# Substitutions in a minibinder against a GIY-YIG nuclease family protein

The target is a GIY-YIG nuclease family protein, or possibly one domain of it.

Target sequence: MWFVYLVRCQDSTLYTGMTNNVEQRLAKHNRGKGARYTRTRRPVQLVYQEIQASRSLALKREYAIKGLSRREKESLIQKESTPHCEWKPGDSSLAR

Starting binder, 64 residues: QNEDDQFEDTPREADVNRMVHLGMRAFHRGAKSMLDQGIITQEQFDERFDRFVEMMADIAEAAQ

Modelled complex:
């Protein structure tokens, strides 16, 4: 089981990645061991994730998301709402 | 993973990931251009890109 995700960096830029363990990968980014891009822009916050059935499907989707404009990525984040970044009705006690 | 209780991207993994992303971009741009010019069909584009993505995924997996 694979995940494609977006993190928001300290400088407000977005970073697209894929992993089989989102929690572990996010922690790795914030320890400065994830990627060179995020190392200098810590802390990062998970703002989007989706499940993909295989590594190749995740890679294809990651490529597609990387090609989106900033506005398109923000639209994706808003429409697919996650508990990490956006408040949702009924989740106020858990979400930010 | 030979020093700490934590795992990190190795230089090899980072290099392979960069190669995969560059390869994906180059392949997609070339195939997309052929599609836009009518040289290949959408079905041919999808099949070729999916096959290339599978190959890139295998390469990435081999790098651990």
């Amino acid at each position: 089981m694979w995940f494609v995700y977006l993190v928001r960096c300290q400088d407000s830029t977005l970073y697209t990645g894929m992993t089989n363990n989102v929690e572990q990968r996010l922690a790795k980014h914030n320890r400065g061991k994830g990627a060179r891009y995020t190392r200098t822009r810590r802390p990062v916050q998970l703002v989007y994730q989706e499940i993909q059935a295989s590594r190749s499907l995740a890679l294809k989707r990651e490529y597609a998301i990387k090609g989106l404009s900033r506005r398109e990525k923000e639209s994706l984040i808003q429409k697919e709402s996650t508990p990490h970044c956006e408040w949702k009705p009924g989740d106020s006690s858990l979400a930010r | 993973q030979n020093e700490d209780d934590q795992f990190e991207d190795t230089p090899r993994e980072a290099d392979v990931n960069r190669m995969v992303h560059l390869g994906m971009r180059a392949f997609h741009r070339g195939a997309k251009s052929m599609l836009d010019q009518g040289i290949i069909t959408q079905e041919q584009f999808d099949e070729r890109f999916d096959r290339f993505v599978e190959m890139m995924a295998d390469i990435a997996e081999a790098a651990q």

The site centres on a target helix that presents Leu59 and Tyr63 among the polar residues Arg55, Ser56, Lys60, Glu62 and Lys66. The binder's two helices lie against this face, while its acidic N-terminal loop reaches a basic patch around target Arg25, Lys28 and Lys33. All structures and binding outcomes here are computed estimates, and none is measured. Each candidate makes substitutions in the running best, which at first is the starting binder.

## Methionine 24 to lysine, glutamate 61 to leucine

Note on Lys24 with Leu61: the pair greatly weakens predicted affinity. In the starting design, binder Met24 rests against target Leu59 and Tyr63, and binder Glu61 against target Arg55. The candidate cannot be placed reliably, so its contacts are unknown. Putting a charge on a hydrophobic patch is a plausible cost, though either substitution could be responsible.

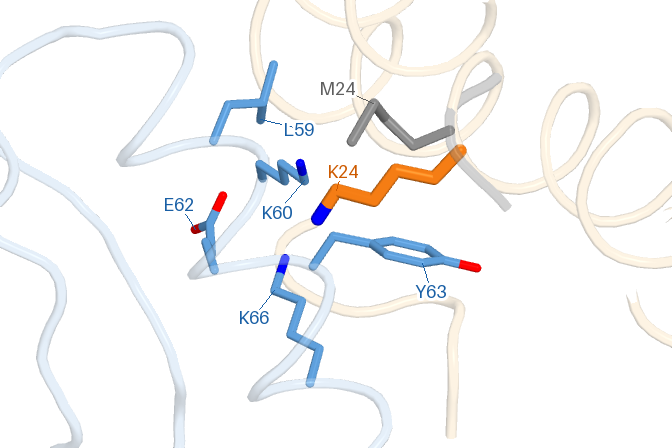
Methionine 24 to lysine, overlaid on the earlier pose, with the old side chain gray, the new one orange, and target Leu59, Tyr63 and their neighbours blue. Dashes in these pictures mark polar contacts in a single prediction; the text goes by what most predictions agree on, which may be fewer bonds.

## Glutamate 8 to glutamine, phenylalanine 49 to tryptophan

So, the Gln8 and Trp49 candidate versus the running best: the candidate is predicted to bind tighter. Binder position 8 lies against target Lys33 either way. Binder Phe49 contacts target Lys60 and Tyr63, whereas Trp49 keeps only Tyr63. The broader indole ring may suit that tyrosine better, but the two substitutions are not tested separately. Both are carried forward.

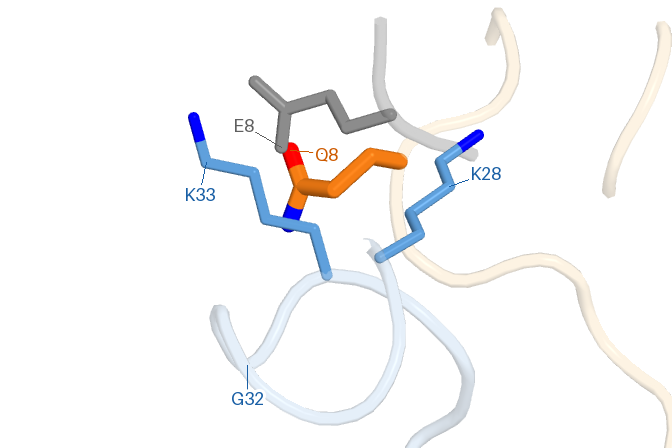
Glutamate 8 to glutamine beside target Lys28, Gly32 and Lys33.

## Aspartate 5 to glutamate, aspartate 50 to glutamine

If Glu5 and Gln50 are introduced, the binder is expected to bind far worse. Binder Asp50 forms a salt bridge with target Lys60, which Gln50 reduces to a hydrogen bond. Binder position 5 loses faint contacts with target Tyr15, Arg25, Gly34 and Ala35, and the binder shifts. Losing the charge pair is a likely contributor, and the running best stands.

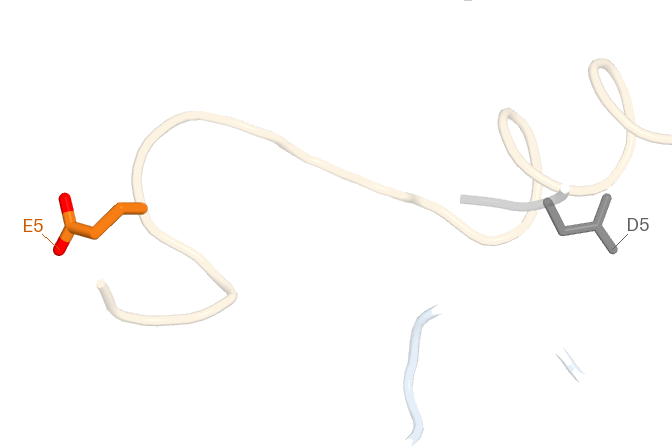
Aspartate 5 to glutamate, with no target residue near enough to draw.

## Glutamine 64 to tryptophan

What happens to predicted binding with Trp64 is that it drops sharply. Binder Gln64 only grazes target Arg55, while tryptophan settles against it, and binder Asp5 gains contact with target Ala35. These added contacts do not explain the loss. Gln64 stays.

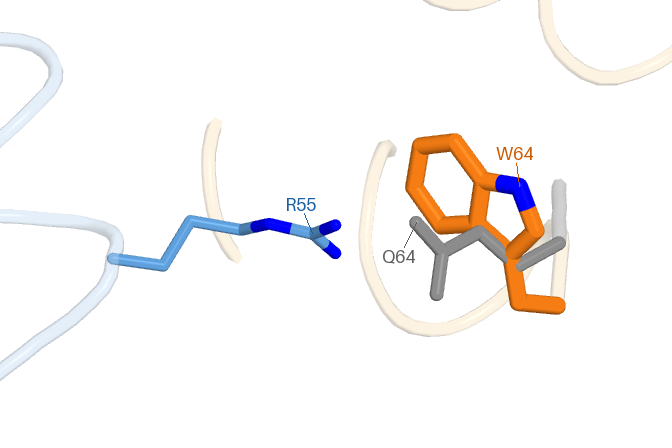
Glutamine 64 to tryptophan beside target Arg55.

## Aspartate 4 to threonine, arginine 25 to glutamate

Note on Thr4 with Glu25: the pair leaves predicted affinity about as it is. Binder Asp4 has no lasting partner, and Thr4 just brushes target Arg36. Binder position 25 skims target Tyr63 with either charge, and binder His21 gains a hydrogen bond to target Glu62. Both substituted positions seem peripheral in this pose, and neither change is kept.

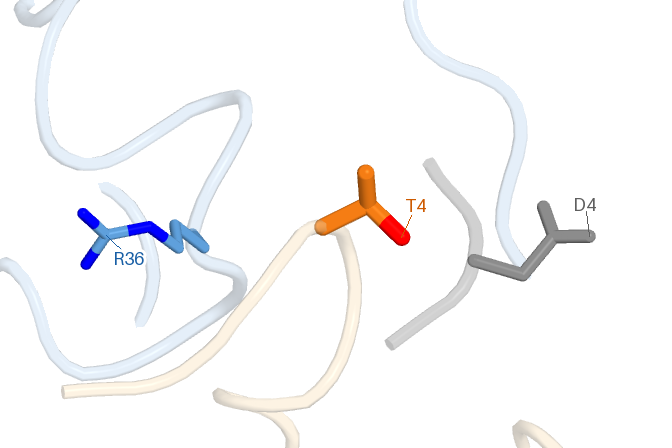
Aspartate 4 to threonine beside target Arg36.

## Glutamine 8 to glutamate, alanine 60 to glutamine

So, Glu8 with Gln60 versus the running best: modelled binding is tighter. Binder Ala60 simply rests against target Arg55. The longer Gln60 keeps that contact, hydrogen-bonds to the arginine and reaches target Leu59. As the binder shifts, the restored Glu8 trades contact with target Lys33 for a light touch on Lys28.

An amide is well suited to accept a hydrogen bond from arginine, which may explain the gain, although the result belongs to the pair. The running best now differs from the start by Trp49 and Gln60.

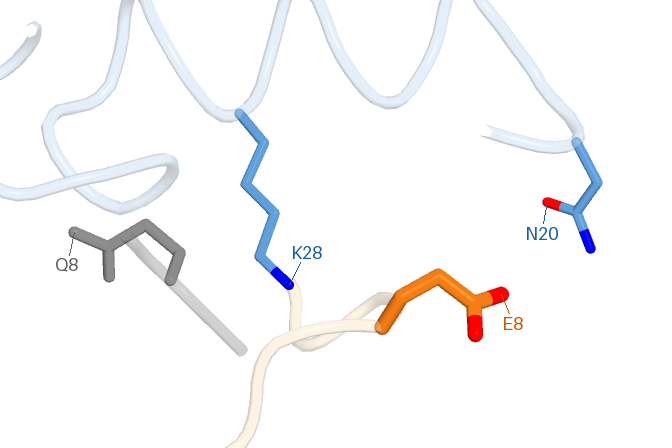
Glutamine 8 to glutamate with target Asn20 and Lys28.

## Aspartate 9 to asparagine

If aspartate 9 becomes asparagine, the binder is predicted to bind about equally well. Its salt bridge to target Arg25 disappears, and Asn9 finds no regular partner. The binder resettles, bringing its Phe7 against target Lys33 and its Glu8 against target Lys28, which may compensate. The running best is unchanged.

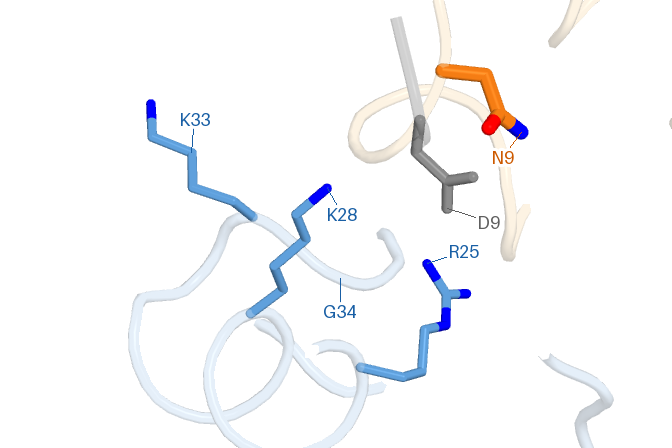
Aspartate 9 to asparagine with target Arg25, Lys28, Lys33 and Gly34.

## Glutamate 8 to aspartate, methionine 24 to arginine

With Asp8 and Arg24, computed binding goes down. Binder Arg24 retains methionine's contacts with target Leu59 and Tyr63, adding a hydrogen bond to the Leu59 backbone and a salt bridge to Glu62, but it also lies near the positive target Lys66. Binder Asp8 leaves target Lys28 to pair with target Arg25.

In the shifted pose, binder Phe7 meets target Arg36 and binder Trp49 meets target Lys60, while binder Val53 loses target Leu59. Repulsion and the cost of partly burying a charge may outweigh the new polar bonds. The pair is set aside.

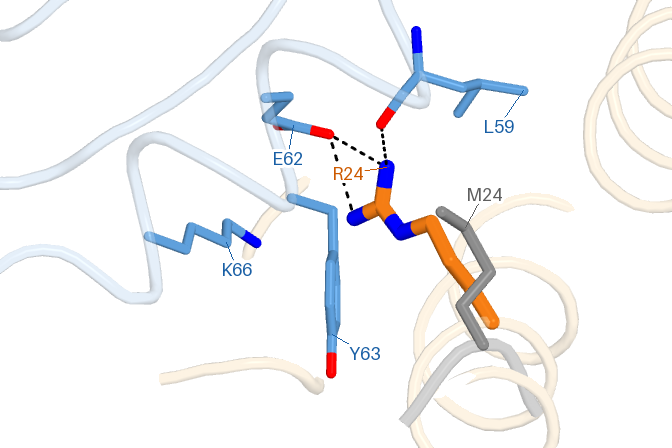
Methionine 24 to arginine with target Leu59, Glu62, Tyr63 and Lys66.

## Glutamate 3 to glutamine

Note on Gln3: modelled affinity is essentially unchanged. Binder Glu3 makes only glancing contact with target Arg31, and glutamine lets it go. That contact apparently contributes little, and the substitution is not kept.

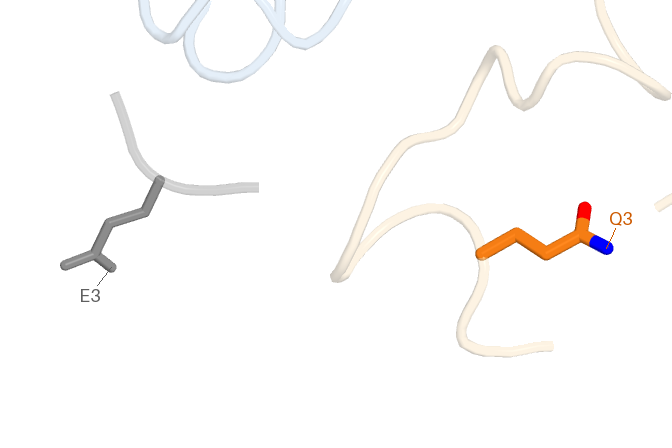
Glutamate 3 to glutamine, with no target residue within drawing range.

## Glutamine 1 to arginine

So, the Arg1 candidate versus the running best: they are predicted to bind about the same. Neither side chain holds on to the target, so the added charge presumably faces solvent. Gln1 stays.

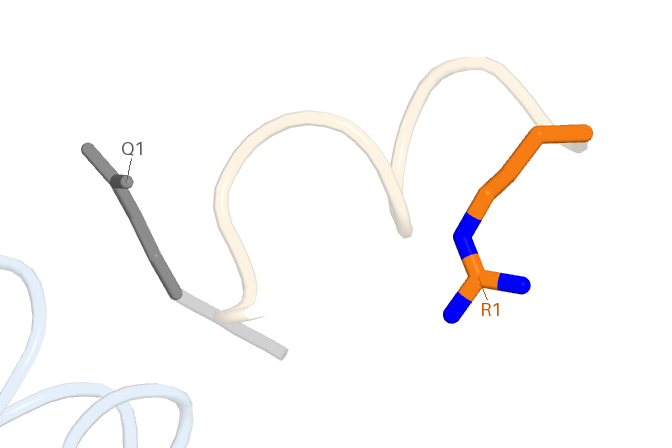
Glutamine 1 to arginine, with no target residue close enough to show.

## Glutamate 3 to arginine, methionine 24 to alanine

If Arg3 and Ala24 are introduced, the binder is expected to bind much worse. Binder Met24 spans target Leu59 and Tyr63, but alanine scarcely reaches the tyrosine. Target Arg55 also loses its hydrogen bond with binder Gln60 and its contact with binder Glu61. Binder Arg3 gives up the faint contact with target Arg31, as Gln3 does harmlessly, so suspicion falls mainly on the missing hydrophobic bulk at position 24. Neither substitution is kept.

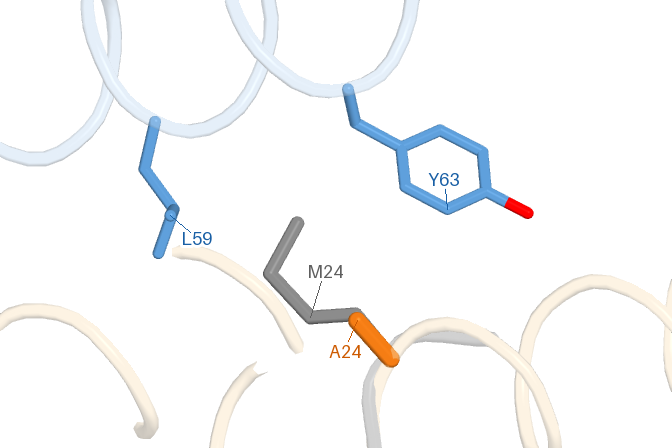
Methionine 24 to alanine with target Leu59 and Tyr63.

## Phenylalanine 7 to glutamine, alanine 57 to tryptophan

What happens to predicted binding with Gln7 and Trp57 is that it falls steeply. In the running best, binder Phe7 lies against target Gln24 and Lys28, and binder Ala57 fits against target Arg55 and Ser56. The candidate has no dependable pose and is dropped. Tryptophan may be too large for the space between the helices, and losing the loop's aromatic ring may also matter.

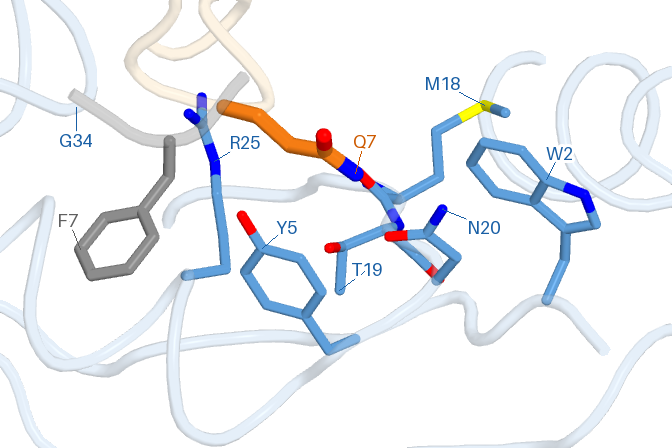
Phenylalanine 7 to glutamine, overlaid on the earlier pose, with target residues including Tyr5, Met18 and Arg25.

## Phenylalanine 7 to tyrosine, alanine 57 to glutamine

Note on Tyr7 with Gln57: the pair greatly weakens computed affinity. Binder Tyr7 loses phenylalanine's contacts with target Gln24 and Lys28. Binder Gln57 keeps target Arg55 but loses Ser56, and in the shifted pose binder Gln60 comes away from that arginine altogether. Crowding at position 57 would fit both larger residues tried, although each comes with a change at position 7. Phe7 and Ala57 remain.

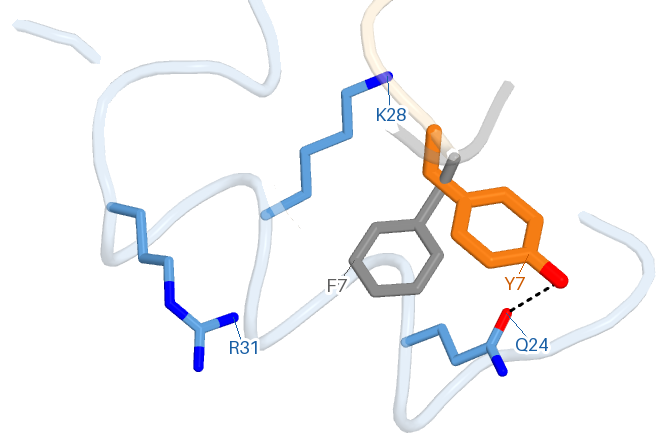
Phenylalanine 7 to tyrosine with target Gln24, Lys28 and Arg31.

## Aspartate 4 to leucine, aspartate 5 to serine

So, Leu4 with Ser5 versus the running best: expected binding is about the same. Binder Asp4 and Asp5 brush target Lys33 and Arg31 respectively, and their replacements make no persistent contact. These charges seem to add little in this pose, and the running best stands.

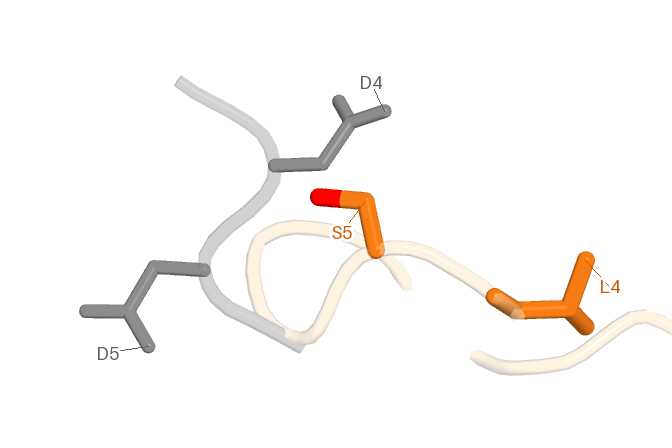
Aspartate 4 to leucine and aspartate 5 to serine, with no target residue near enough to draw.

## Histidine 21 to tyrosine, methionine 24 to isoleucine

If Tyr21 and Ile24 go in, the binder is predicted to bind worse. Binder His21 lightly touches target Leu59, Glu62 and Lys66, whereas Tyr21 leans on Lys66. Binder Ile24 still meets target Leu59 and Tyr63. As the binder moves, its Arg25 contacts target Tyr63, its His28 hydrogen-bonds to that tyrosine, and its Trp49 reaches target Lys60.

The contacts offer no clear cause, though branched isoleucine may fit less comfortably than flexible methionine. The pair is not kept.

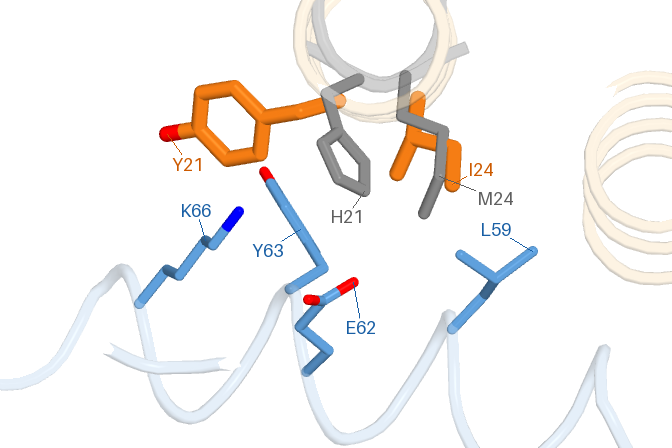
Methionine 24 to isoleucine and histidine 21 to tyrosine with target Leu59, Glu62, Tyr63 and Lys66.

## Aspartate 5 to glutamate

With Glu5 alone, modelled binding stays put. Only a marginal contact with target Arg31 is lost, while a shift brings binder Phe7 against target Lys33. This points to aspartate 50 to glutamine as the costly half of the earlier pair, although the surrounding design has since changed. Asp5 stays.

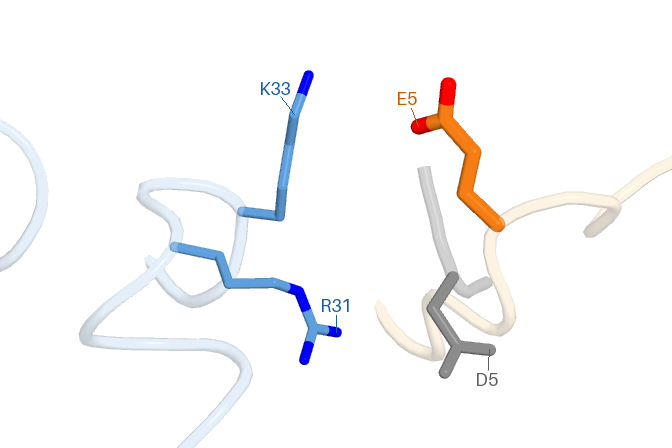
Aspartate 5 to glutamate with target Arg31 and Lys33.

## Histidine 28 to lysine, glutamine 60 to tyrosine

Note on Lys28 with Tyr60: predicted affinity is far weaker. Binder position 28 contacts target Tyr63 either way. Binder Tyr60 abandons glutamine's partners, target Arg55 and Leu59, to lie against target Met18 and hydrogen-bond to its backbone. The binder adopts a different pose, suggesting that one or both substitutions fit the previous arrangement poorly. Neither is carried forward.

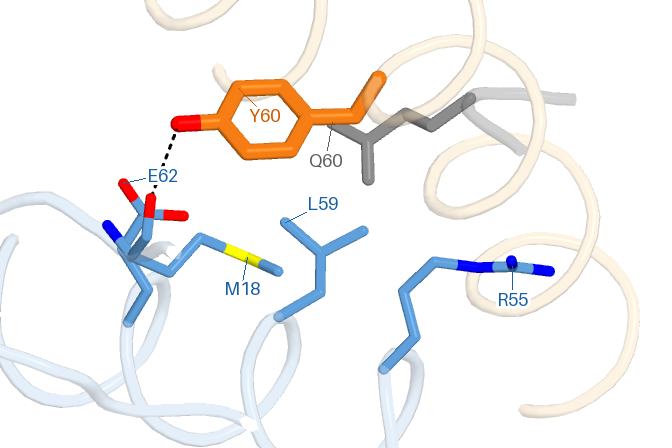
Glutamine 60 to tyrosine with target Met18, Arg55, Leu59 and Glu62.

## Aspartate 4 to proline, glutamate 54 to alanine

So, Pro4 with Ala54 versus the running best: their computed binding is about equal. Binder position 4 loses a slight contact with target Lys33, and binder position 54 only skims target Ser56 before and after. Both appear to lie at the margin of the interface. The running best is unchanged.

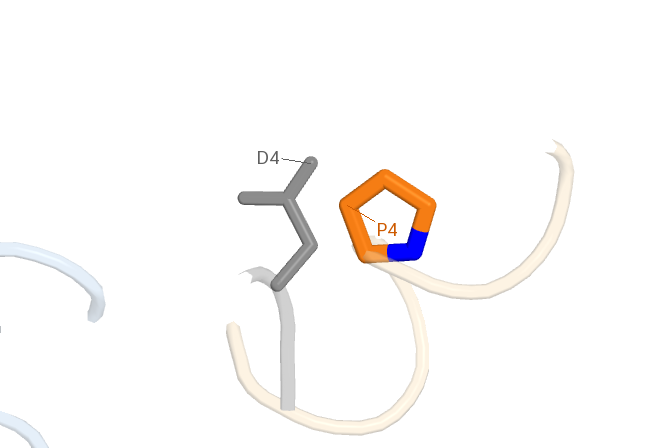
Aspartate 4 to proline, with no target residue close enough to show.

## Aspartate 9 to glycine

If aspartate 9 becomes glycine, the binder is predicted to bind better. The salt bridge to target Arg25 gives way to a hydrogen bond between the backbones of binder Gly9 and target Gly34. The binder shifts, and its Asp5 settles against target Arg36 and Tyr37, forming another backbone-to-backbone hydrogen bond with the tyrosine. Binder Gln60 loses its packing against target Arg55 but keeps the hydrogen bond.

Asparagine also removes this charge and brings no gain, so glycine's small size and backbone freedom probably let the loop fit more closely. The substitution is kept.

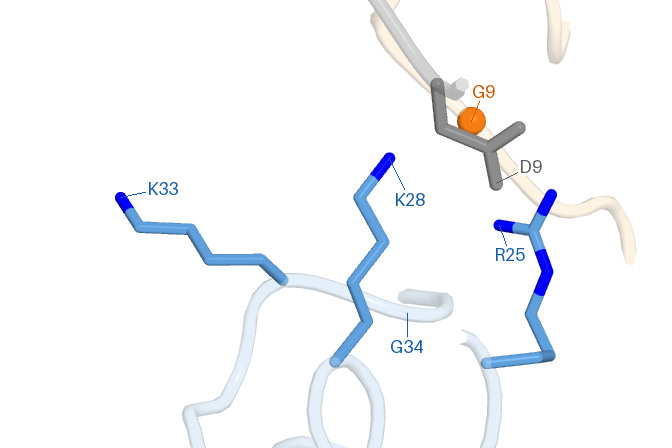
Aspartate 9 to glycine with target Arg25, Lys28, Lys33 and Gly34.

## The overall best design

The best design carries aspartate 9 to glycine, phenylalanine 49 to tryptophan and alanine 60 to glutamine, and is predicted to bind far better than the start.

Final sequence: QNEDDQFEGTPREADVNRMVHLGMRAFHRGAKSMLDQGIITQEQFDERWDRFVEMMADIQEAAQ

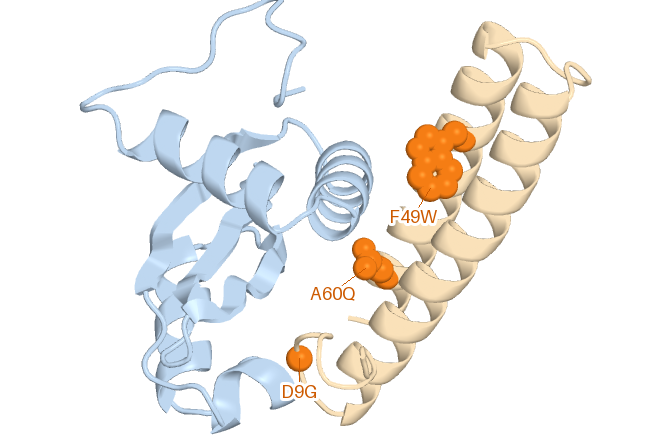
The final complex, with the target pale blue, the binder pale orange and side chains that differ from the start as orange spheres.

## What this target wants from a binder

The predictions favor hydrophobic and aromatic cover over target Leu59 and Tyr63. Binder Val20 and Val53 meet the leucine, binder His21, Arg25, His28 and Trp49 surround the tyrosine, and binder Met24 bridges the two. A long, flexible, uncharged residue seems best at position 24: candidates with lysine, arginine, alanine or isoleucine all fare worse, though each carries a second substitution.

Around this core, they favor an acid at binder position 50 for target Lys60, a small residue at position 57 against target Arg55 and Ser56, and glutamine at position 60 to hydrogen-bond with that arginine. In the binder's loop they favor glycine at position 9, with backbone bonds from the loop to target Gly34 and Tyr37. In this arrangement binder Glu8 forms a salt bridge with target Arg25 and hydrogen-bonds to target Tyr5, Tyr15 and His29. Side-chain identity at binder positions 1, 3, 4 and 5 appears to matter little, although none is varied with Gly9 present.

The predictions argue against charging or shortening position 24, neutralizing position 50, enlarging position 57 or placing tryptophan at position 64, even where such a change adds contacts.